Biochemist: What is the target, and what does the binder look like at the start?

Structural biologist: The target is a collagen-like protein from the bacterium Salinimicrobium, possibly one domain of it. The binder is a 69-residue helical miniprotein. The structures here are computed, and so is every verdict on binding, which rests on a predicted score for the interface; no measurement stands behind any of it, and whether any of these designs really binds is unknown.

Target sequence: MKKLLTFFTLATFALTSCSSDDVGPQGPPGPPGPPGEDGLVGIVFDIEGDFTEDNNYSLEAFYEDFTDEDVFETDVVHVYLLTGNDGEAEGEPVDIWSPLPQTRYVDGGGSMQYNYDYTYFSTYIYLDGDVDVSTLNATYTDNQVFRIAILPATFASDNNIDVANYDAVMSALKVNEREVPTVKIKQ

Starting binder sequence: PTEEEKAVLAAILAGAKKQGRSSEEGVDLFTKLVNKEQTMAEFKKLRALFEDPDAKPGFQMIMKWLRDR

Folding the sequences together gives this model.
Amino acid sequence: MKKLLTFFTLATFALTSCSSDDVGPQGPPGPPGPPGEDGLVGIVFDIEGDFTEDNNYSLEAFYEDFTDEDVFETDVVHVYLLTGNDGEAEGEPVDIWSPLPQTRYVDGGGSMQYNYDYTYFSTYIYLDGDVDVSTLNATYTDNQVFRIAILPATFASDNNIDVANYDAVMSALKVNEREVPTVKIKQ
Amino acid sequence: PTEEEKAVLAAILAGAKKQGRSSEEGVDLFTKLVNKEQTMAEFKKLRALFEDPDAKPGFQMIMKWLRDR
Repeated sequence: MKKLLTFFTLATFALTSCSSDDVGPQGPPGPPGPPGEDGLVGIVFDIEGDFTEDNNYSLEAFYEDFTDEDVFETDVVHVYLLTGNDGEAEGEPVDIWSPLPQTRYVDGGGSMQYNYDYTYFSTYIYLDGDVDVSTLNATYTDNQVFRIAILPATFASDNNIDVANYDAVMSALKVNEREVPTVKIKQ
Repeated sequence: PTEEEKAVLAAILAGAKKQGRSSEEGVDLFTKLVNKEQTMAEFKKLRALFEDPDAKPGFQMIMKWLRDR
């Protein structure tokens, strides 16, 4: 049996079996993100969550909850906010993904920003700005979806890609965007 | 050690005690974190010390420290 087939099978079963006692409020992890089996170089997954007082207006994605793949200290992370859709393809909405940081000008004046930082353990997405984030309405704080791409540091140079260009990144990864797993995070 | 490092160590030792782990295991974990010698294995140990929901504030403080350094 080829090692790549064994890898997929083991990763799927391990995630399902080992995650039943996970440490977070998250449900069982979904399957690993879409792989480029012939030389896969990146990990892509989505999170959905609410920014609340209880989570200090932040969402944290621990990679061990989403993948058994190794994440290296030299890997880089790019995060995209789901901001809408642009028509349909094959009867499905075409999503619009905007790279973080993302600034919004709020009613009543001032601004807020979706921003992030990361380690090779987790991605941390947070609200910032010159407004009091506790005053933001649900449009900014509820049911927000982020796509997280974890890439080797040489990914952009090896593929001649601007990482701010979402379509270029997904195309280079050969990701089927409809198959990217989404996990609701409850912090 | 800085005041932040003392607070992180105290939280780790409290988490270790709550989980029935020795103080030496807590100190070893803290030392690796301070020296940036941790791997995913140390991070998994850290998360395991703070599984109790009541430990969330201590864990959040440690995670902030890890991100900011």

Biochemist: What does the site offer?

Structural biologist: Aromatic surface ringed by acid. The target's Phe62, Tyr120, Phe121 and Tyr124 supply the first; its Glu60, Glu64, Asp65, Asp68 and Glu73 supply the second. In the starting model, the binder meets them with a loop around residue 38 and with helices 3 and 4.

Biochemist: Take helix 3 and helix 4 together: leucine in place of Phe43 and valine in place of Phe59. In the starting design, binder Phe43 rests against target Phe62 and Phe121, and binder Phe59 against target Phe62.

Structural biologist: This variant is expected to be a much weaker binder, and the model no longer places either new side chain reliably. Both replacements swap an aromatic ring for a smaller aliphatic group, which probably costs contact with target Phe62. The pair can't be split into separate effects. The parent sequence stays as it was.

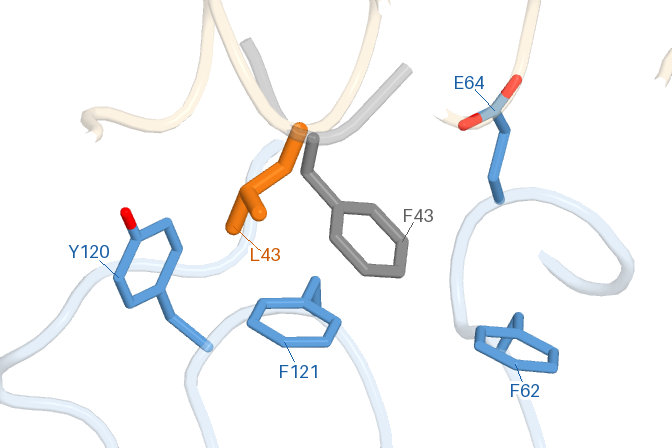
Leucine in place of binder Phe43, near target Phe62, Glu64, Tyr120 and Phe121, with the old side chain in gray, the new one in orange and the target's residues in blue. Each close-up shows one of several predicted models, with close polar atoms joined by dashes; the description keeps to bonds found in a majority of the models.

Biochemist: Next, valine in place of Phe43, combined with glutamine in place of Met63. Met63 sits on helix 4 and also leans on target Phe62.

Structural biologist: Binding is predicted to diminish greatly, again without a dependable placement for either residue. Valine is small and glutamine is polar, so both are likely poorer partners for an aromatic surface, though their shares remain unknown. The parent sequence is unchanged.

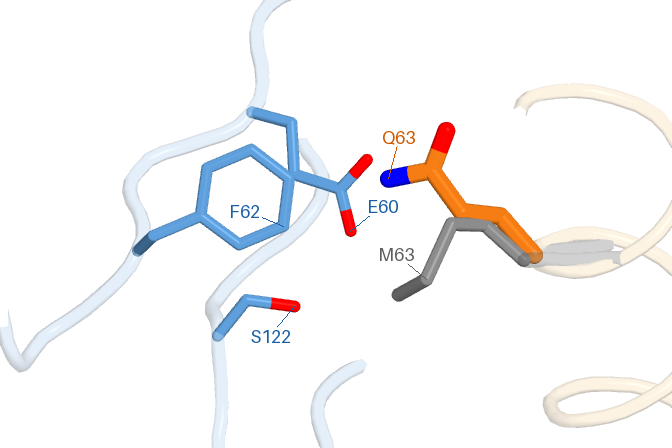
Glutamine in place of binder Met63, laid onto the earlier pose, near target Glu60, Phe62 and Ser122.

Biochemist: Now a single replacement, lysine in place of Arg47. That arginine, on helix 3, packs against target Phe62 and Glu64 and forms salt bridges with target Glu64 and Asp65.

Structural biologist: The calculation disfavors it, by a plain margin, and the lysine has no reliable position. Since the positive charge is kept, charge alone doesn't seem to be enough here; arginine's larger, flat charged group may serve the acids and the ring together better. Arg47 remains in the parent sequence.

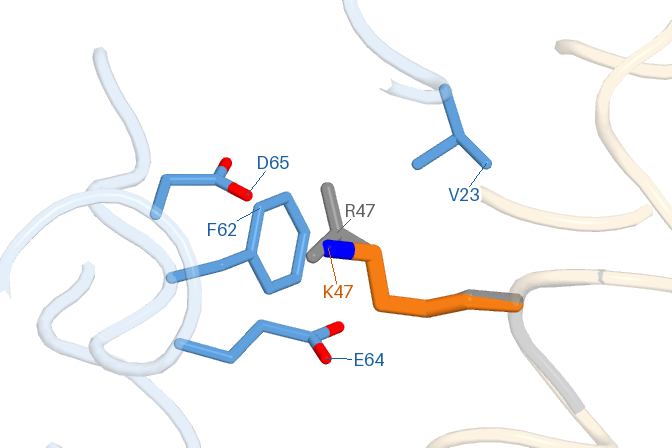
Lysine in place of binder Arg47, laid onto the earlier pose, near target Val23, Phe62, Glu64 and Asp65.

Biochemist: In the loop, what about threonine in place of Gln38? The glutamine's contact is a hydrogen bond from its backbone to target Tyr120.

Structural biologist: This variant is predicted to boost binding by a large margin, and it becomes the parent sequence. The pose shifts: Thr38 now lies against target Phe121, while binder Lys36 gains a salt bridge with target Glu73. Some helix 4 hydrogen bonds are lost. A smaller, less polar side chain may suit the phenylalanine better, but the shift means the gain needn't come from residue 38 alone.

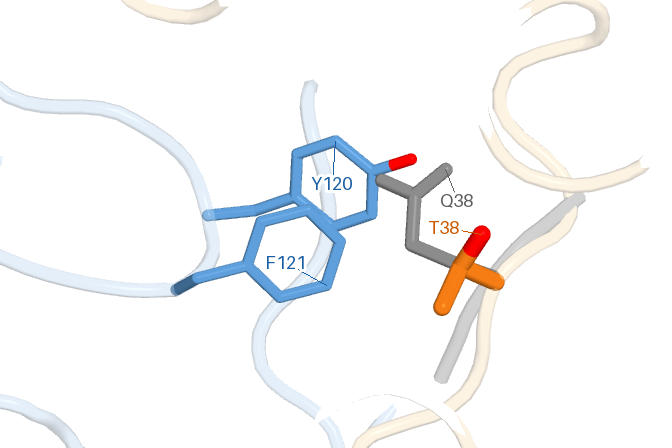
Threonine in place of binder Gln38, with the old binder laid onto the new pose, near target Tyr120 and Phe121.

Biochemist: Back to position 47, with methionine in place of Arg47 and asparagine in place of Lys56. The arginine still has its packing and salt bridges, whereas Lys56, on helix 4, only comes near target Asp54.

Structural biologist: A much weaker binder is expected, with neither new residue confidently placed. Methionine can't pair with target Glu64 and Asp65, which is a likely part of the problem, but the asparagine may contribute too. The parent sequence keeps Arg47 and Lys56.

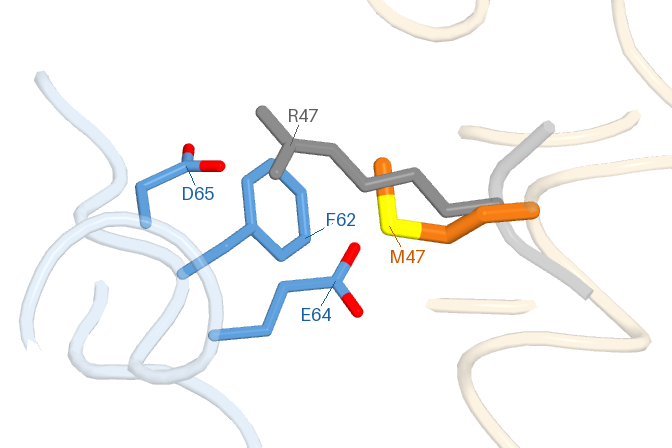
Methionine in place of binder Arg47, near target Phe62, Glu64 and Asp65.

Biochemist: Then isoleucine in place of Thr39, with phenylalanine in place of Lys56. Thr39 is a loop residue with only slight contact to target Asp70 and Phe121.

Structural biologist: The calculation strongly disfavors this pair. Ile39 stays near target Phe121 but not Asp70, Phe56 finds no lasting partner on the target, and the neighboring Met40 loses its backbone hydrogen bond to target Asp70. Losing that bond may matter, though the two replacements can't be told apart. Neither is carried forward.

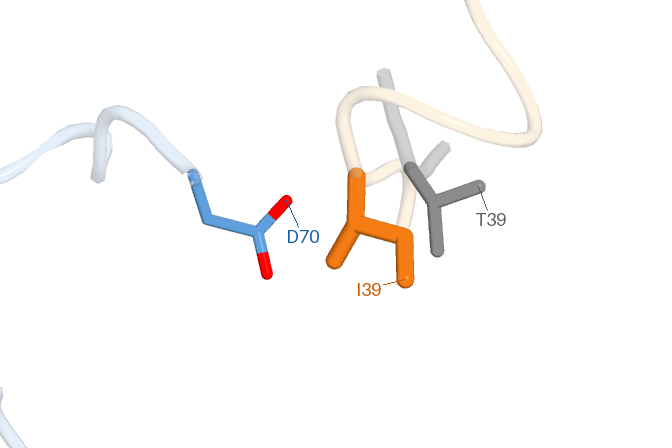
Isoleucine in place of binder Thr39, near target Asp70.

Biochemist: Position 38 again: leucine in place of Thr38, along with leucine in place of Ala55. Thr38 lies against target Phe121; Ala55, on helix 4, has no steady contact with the target.

Structural biologist: This one is expected to be a stronger binder, clearly so, and both leucines enter the parent sequence. Leu38 keeps the contact with target Phe121, and Leu55 still touches nothing there. A larger nonpolar side chain against the phenylalanine is a plausible source of the gain, but the pose moves and Leu55 could have a part in it.

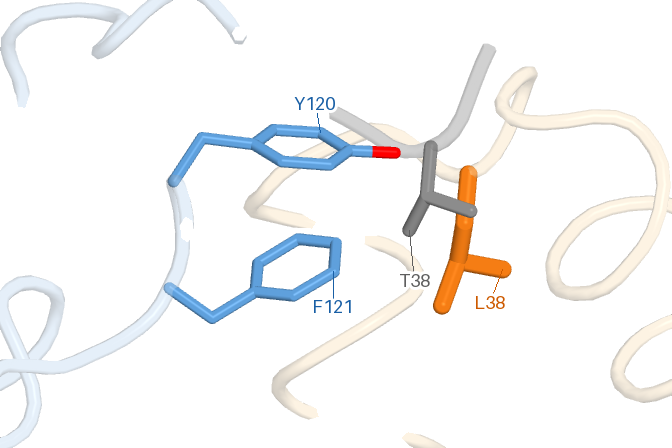
Leucine in place of binder Thr38, near target Tyr120 and Phe121.

Biochemist: Could methionine in place of Leu38 go with phenylalanine in place of Leu33? Leu38 packs on target Phe121, and Leu33, on helix 2, just grazes the same residue.

Structural biologist: Together they are predicted to boost binding again, by a plain margin, and both are carried forward. Met38 still covers target Phe121, while Phe33 has no steady contact with the target. Binder Asp68 also no longer sits close to target Asp117, so less repulsion between like charges may help. The contacts don't show which replacement matters more.

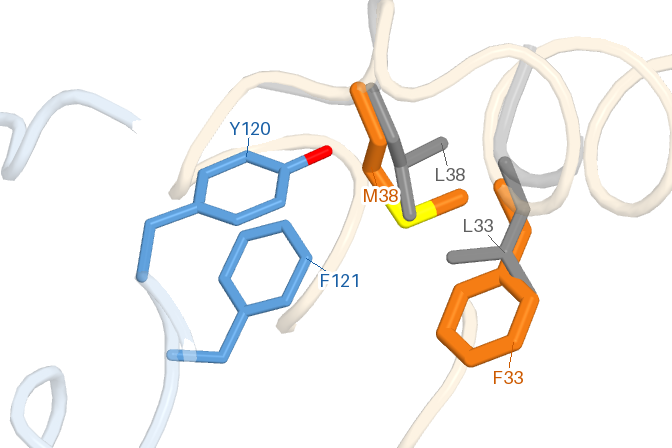
Methionine in place of binder Leu38 and phenylalanine in place of binder Leu33, with the old binder laid onto the new pose, near target Tyr120 and Phe121.

Biochemist: What if that loop position carries a charge, with aspartate in place of Met38? The methionine's partner is target Phe121.

Structural biologist: Binding is predicted to diminish, plainly. Asp38 turns to target Tyr120, packing on it and hydrogen bonding to it, and binder Thr39, Met40 and Phe43 gain contacts with that tyrosine as well. But the packing on target Phe121 goes, as does the Lys36 salt bridge with target Glu73. A charged side chain is probably a poor substitute for a nonpolar one beside a phenylalanine, and the new contacts don't make up for it. Met38 stays.

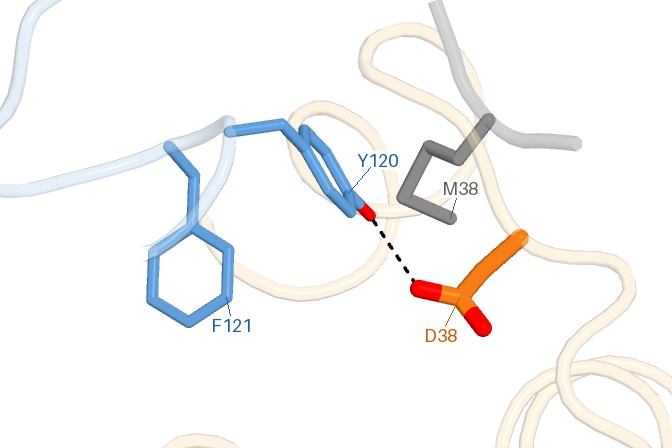
Aspartate in place of binder Met38, near target Tyr120 and Phe121.

Biochemist: And alanine in place of Arg47, on its own? The arginine still packs on target Phe62 and Glu64 and pairs with target Glu64 and Asp65.

Structural biologist: The calculation disfavors it, again plainly. Ala47 has only a slight contact with target Glu64. Binder Leu66 does gain packing on target Tyr120, but that doesn't compensate. Alanine has neither the charge nor the reach of arginine, which fits the loss. The parent sequence is unchanged.

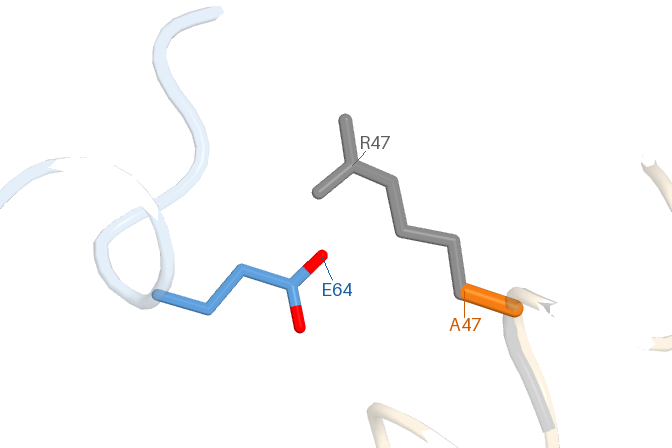
Alanine in place of binder Arg47, with the old binder laid onto the new pose, near target Glu64.

Biochemist: Consider asparagine in place of Phe43 with phenylalanine in place of Leu66. Phe43 touches target Phe62 and Phe121; Leu66, on helix 4, touches target Thr119 and Phe121.

Structural biologist: A far weaker binder is expected, and neither new side chain settles into a trustworthy position. Putting polar asparagine among the target's phenylalanines is a likely cost, but a bulkier residue 66 might also do harm. Both original residues are kept.

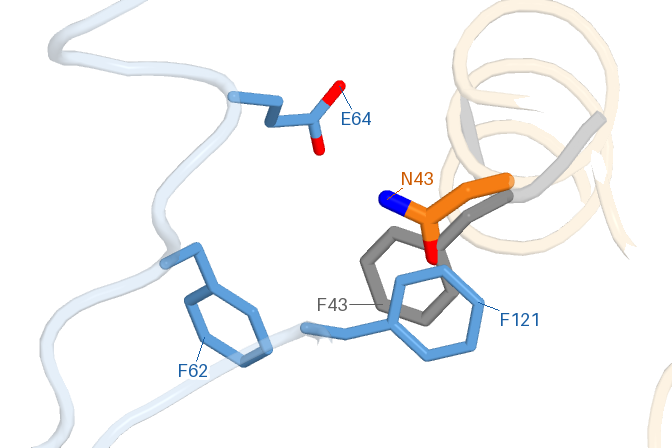
Asparagine in place of binder Phe43, laid onto the earlier pose, near target Phe62, Glu64 and Phe121.

Biochemist: Does reversing a charge on helix 1 matter, with glutamate in place of Lys17? The lysine has no steady contact with the target.

Structural biologist: Predicted binding is essentially unchanged. Glu17 has no steady contact either, so the position probably lies too far from the site to matter much. The parent sequence keeps Lys17.

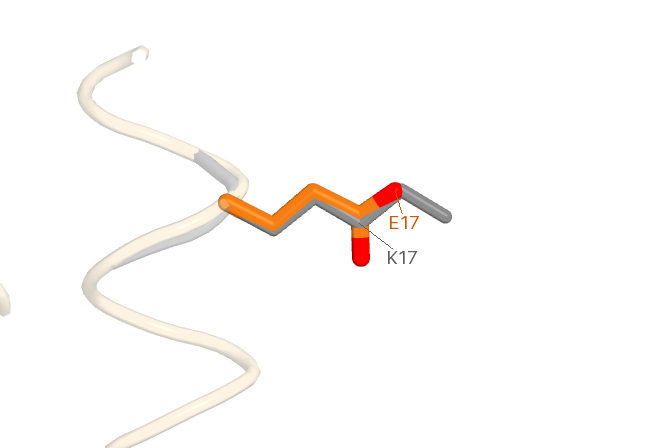
Glutamate in place of binder Lys17, with the old binder laid onto the new pose and no target residue close enough to be drawn.

Biochemist: Two more positions without steady target contact: isoleucine in place of Val8, on helix 1, and alanine in place of Leu55, on helix 4.

Structural biologist: The calculation is indifferent to the pair. Both new residues remain off the target, and although the pose shifts enough for binder Met40 to pack on target Tyr63, no benefit follows. Small nonpolar swaps away from the interface seem to be tolerated. Neither is adopted.

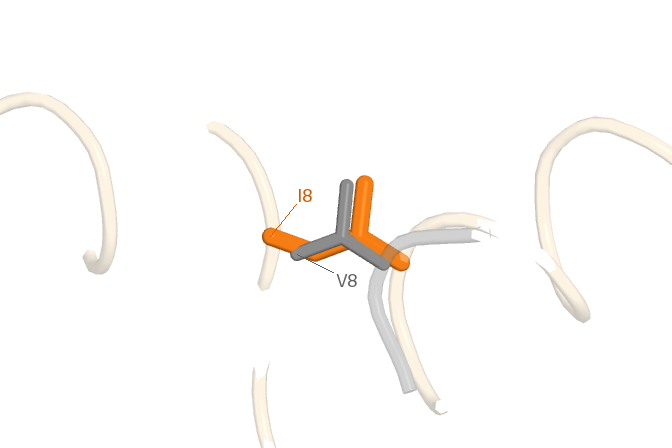
Isoleucine in place of binder Val8, with the old binder laid onto the new pose and no target residue close enough to be drawn.

Biochemist: Then methionine in place of Lys36, in the loop. That lysine packs on target Glu73 and Tyr120 and forms a salt bridge with Glu73.

Structural biologist: About the same binding is predicted. Met36 still packs on both target residues but gives up the salt bridge, and binder Asp68 moves close to target Asp117 again. The retained packing may offset what is lost. Lys36 stays in the parent sequence.

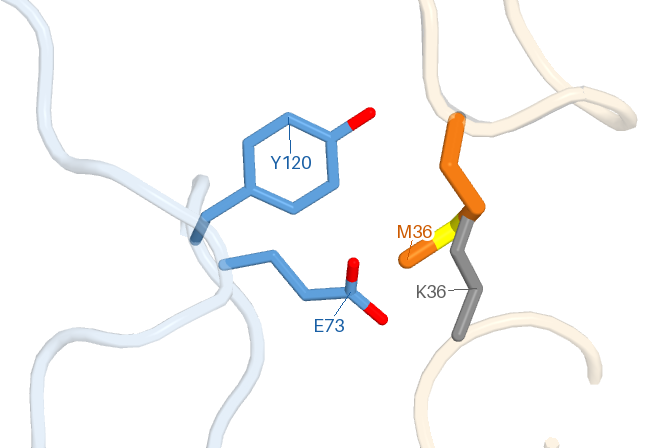
Methionine in place of binder Lys36, with the old binder laid onto the new pose, near target Glu73 and Tyr120.

Biochemist: Last, alanine in place of Lys44 and tyrosine in place of Arg67. Lys44, on helix 3, packs on target Glu64 and pairs with target Asp68. Arg67, on helix 4, pairs with target Glu60 and packs on target Thr119 and Tyr124.

Structural biologist: This variant is predicted to diminish binding severely, and neither residue is placed with confidence. Two positive charges facing target acids disappear at once, a probable reason, though their separate weights are unknown. The parent sequence stands.

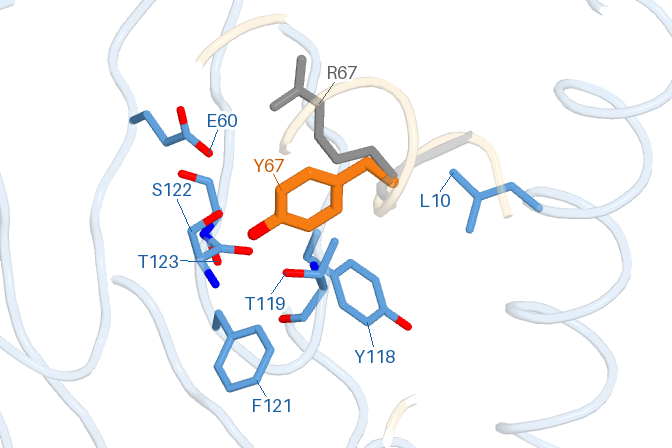
Tyrosine in place of binder Arg67, laid onto the earlier pose, near target Glu60, Tyr118, Thr119, Phe121 and other nearby residues.

Biochemist: So which design ends up best?

Structural biologist: The one carrying Phe33, Met38 and Leu55, which is expected to be a far stronger binder than the starting design.

Final binder sequence: PTEEEKAVLAAILAGAKKQGRSSEEGVDLFTKFVNKEMTMAEFKKLRALFEDPDLKPGFQMIMKWLRDR

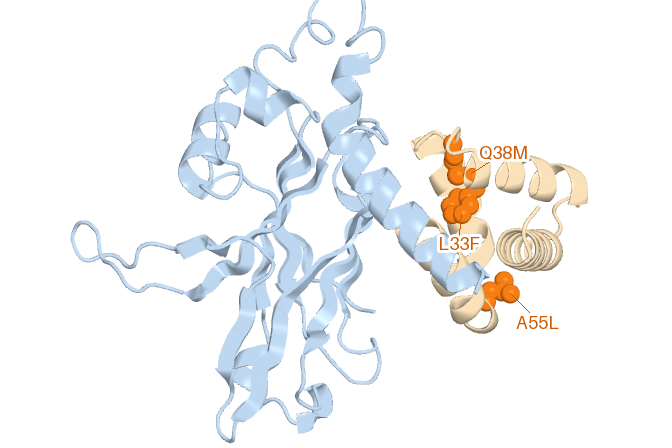
The whole final complex, with the target in pale blue, the binder in pale orange and the side chains that differ from the start as orange spheres.

Biochemist: What, then, does this target want from a binder?

Structural biologist: The predictions favor nonpolar side chains over the target's phenylalanines, framed by positive charges facing its acids. At binder position 38, they favor a nonpolar residue against target Phe121: leucine and methionine each arrived in improved variants, though with a partner change, while aspartate alone was disfavored. At 47, arginine is the clearest need, since lysine and alanine each weakened predicted binding on their own.

Position 43 appears to want phenylalanine. Leucine, valine and asparagine all came with large losses, but always beside a second replacement. Phe59, Met63 and Leu66 add nonpolar contact, and Lys44 and Arg67 add positive charge; keeping them is prudent, although none was tested alone.

At 36, either lysine or methionine will do, so that salt bridge looks dispensable. Positions 8, 17 and 55 lie off the interface and tolerate the changes tried. What to avoid is an acid at 38, the loss of arginine at 47 and, more tentatively, small or polar stand-ins for Phe43.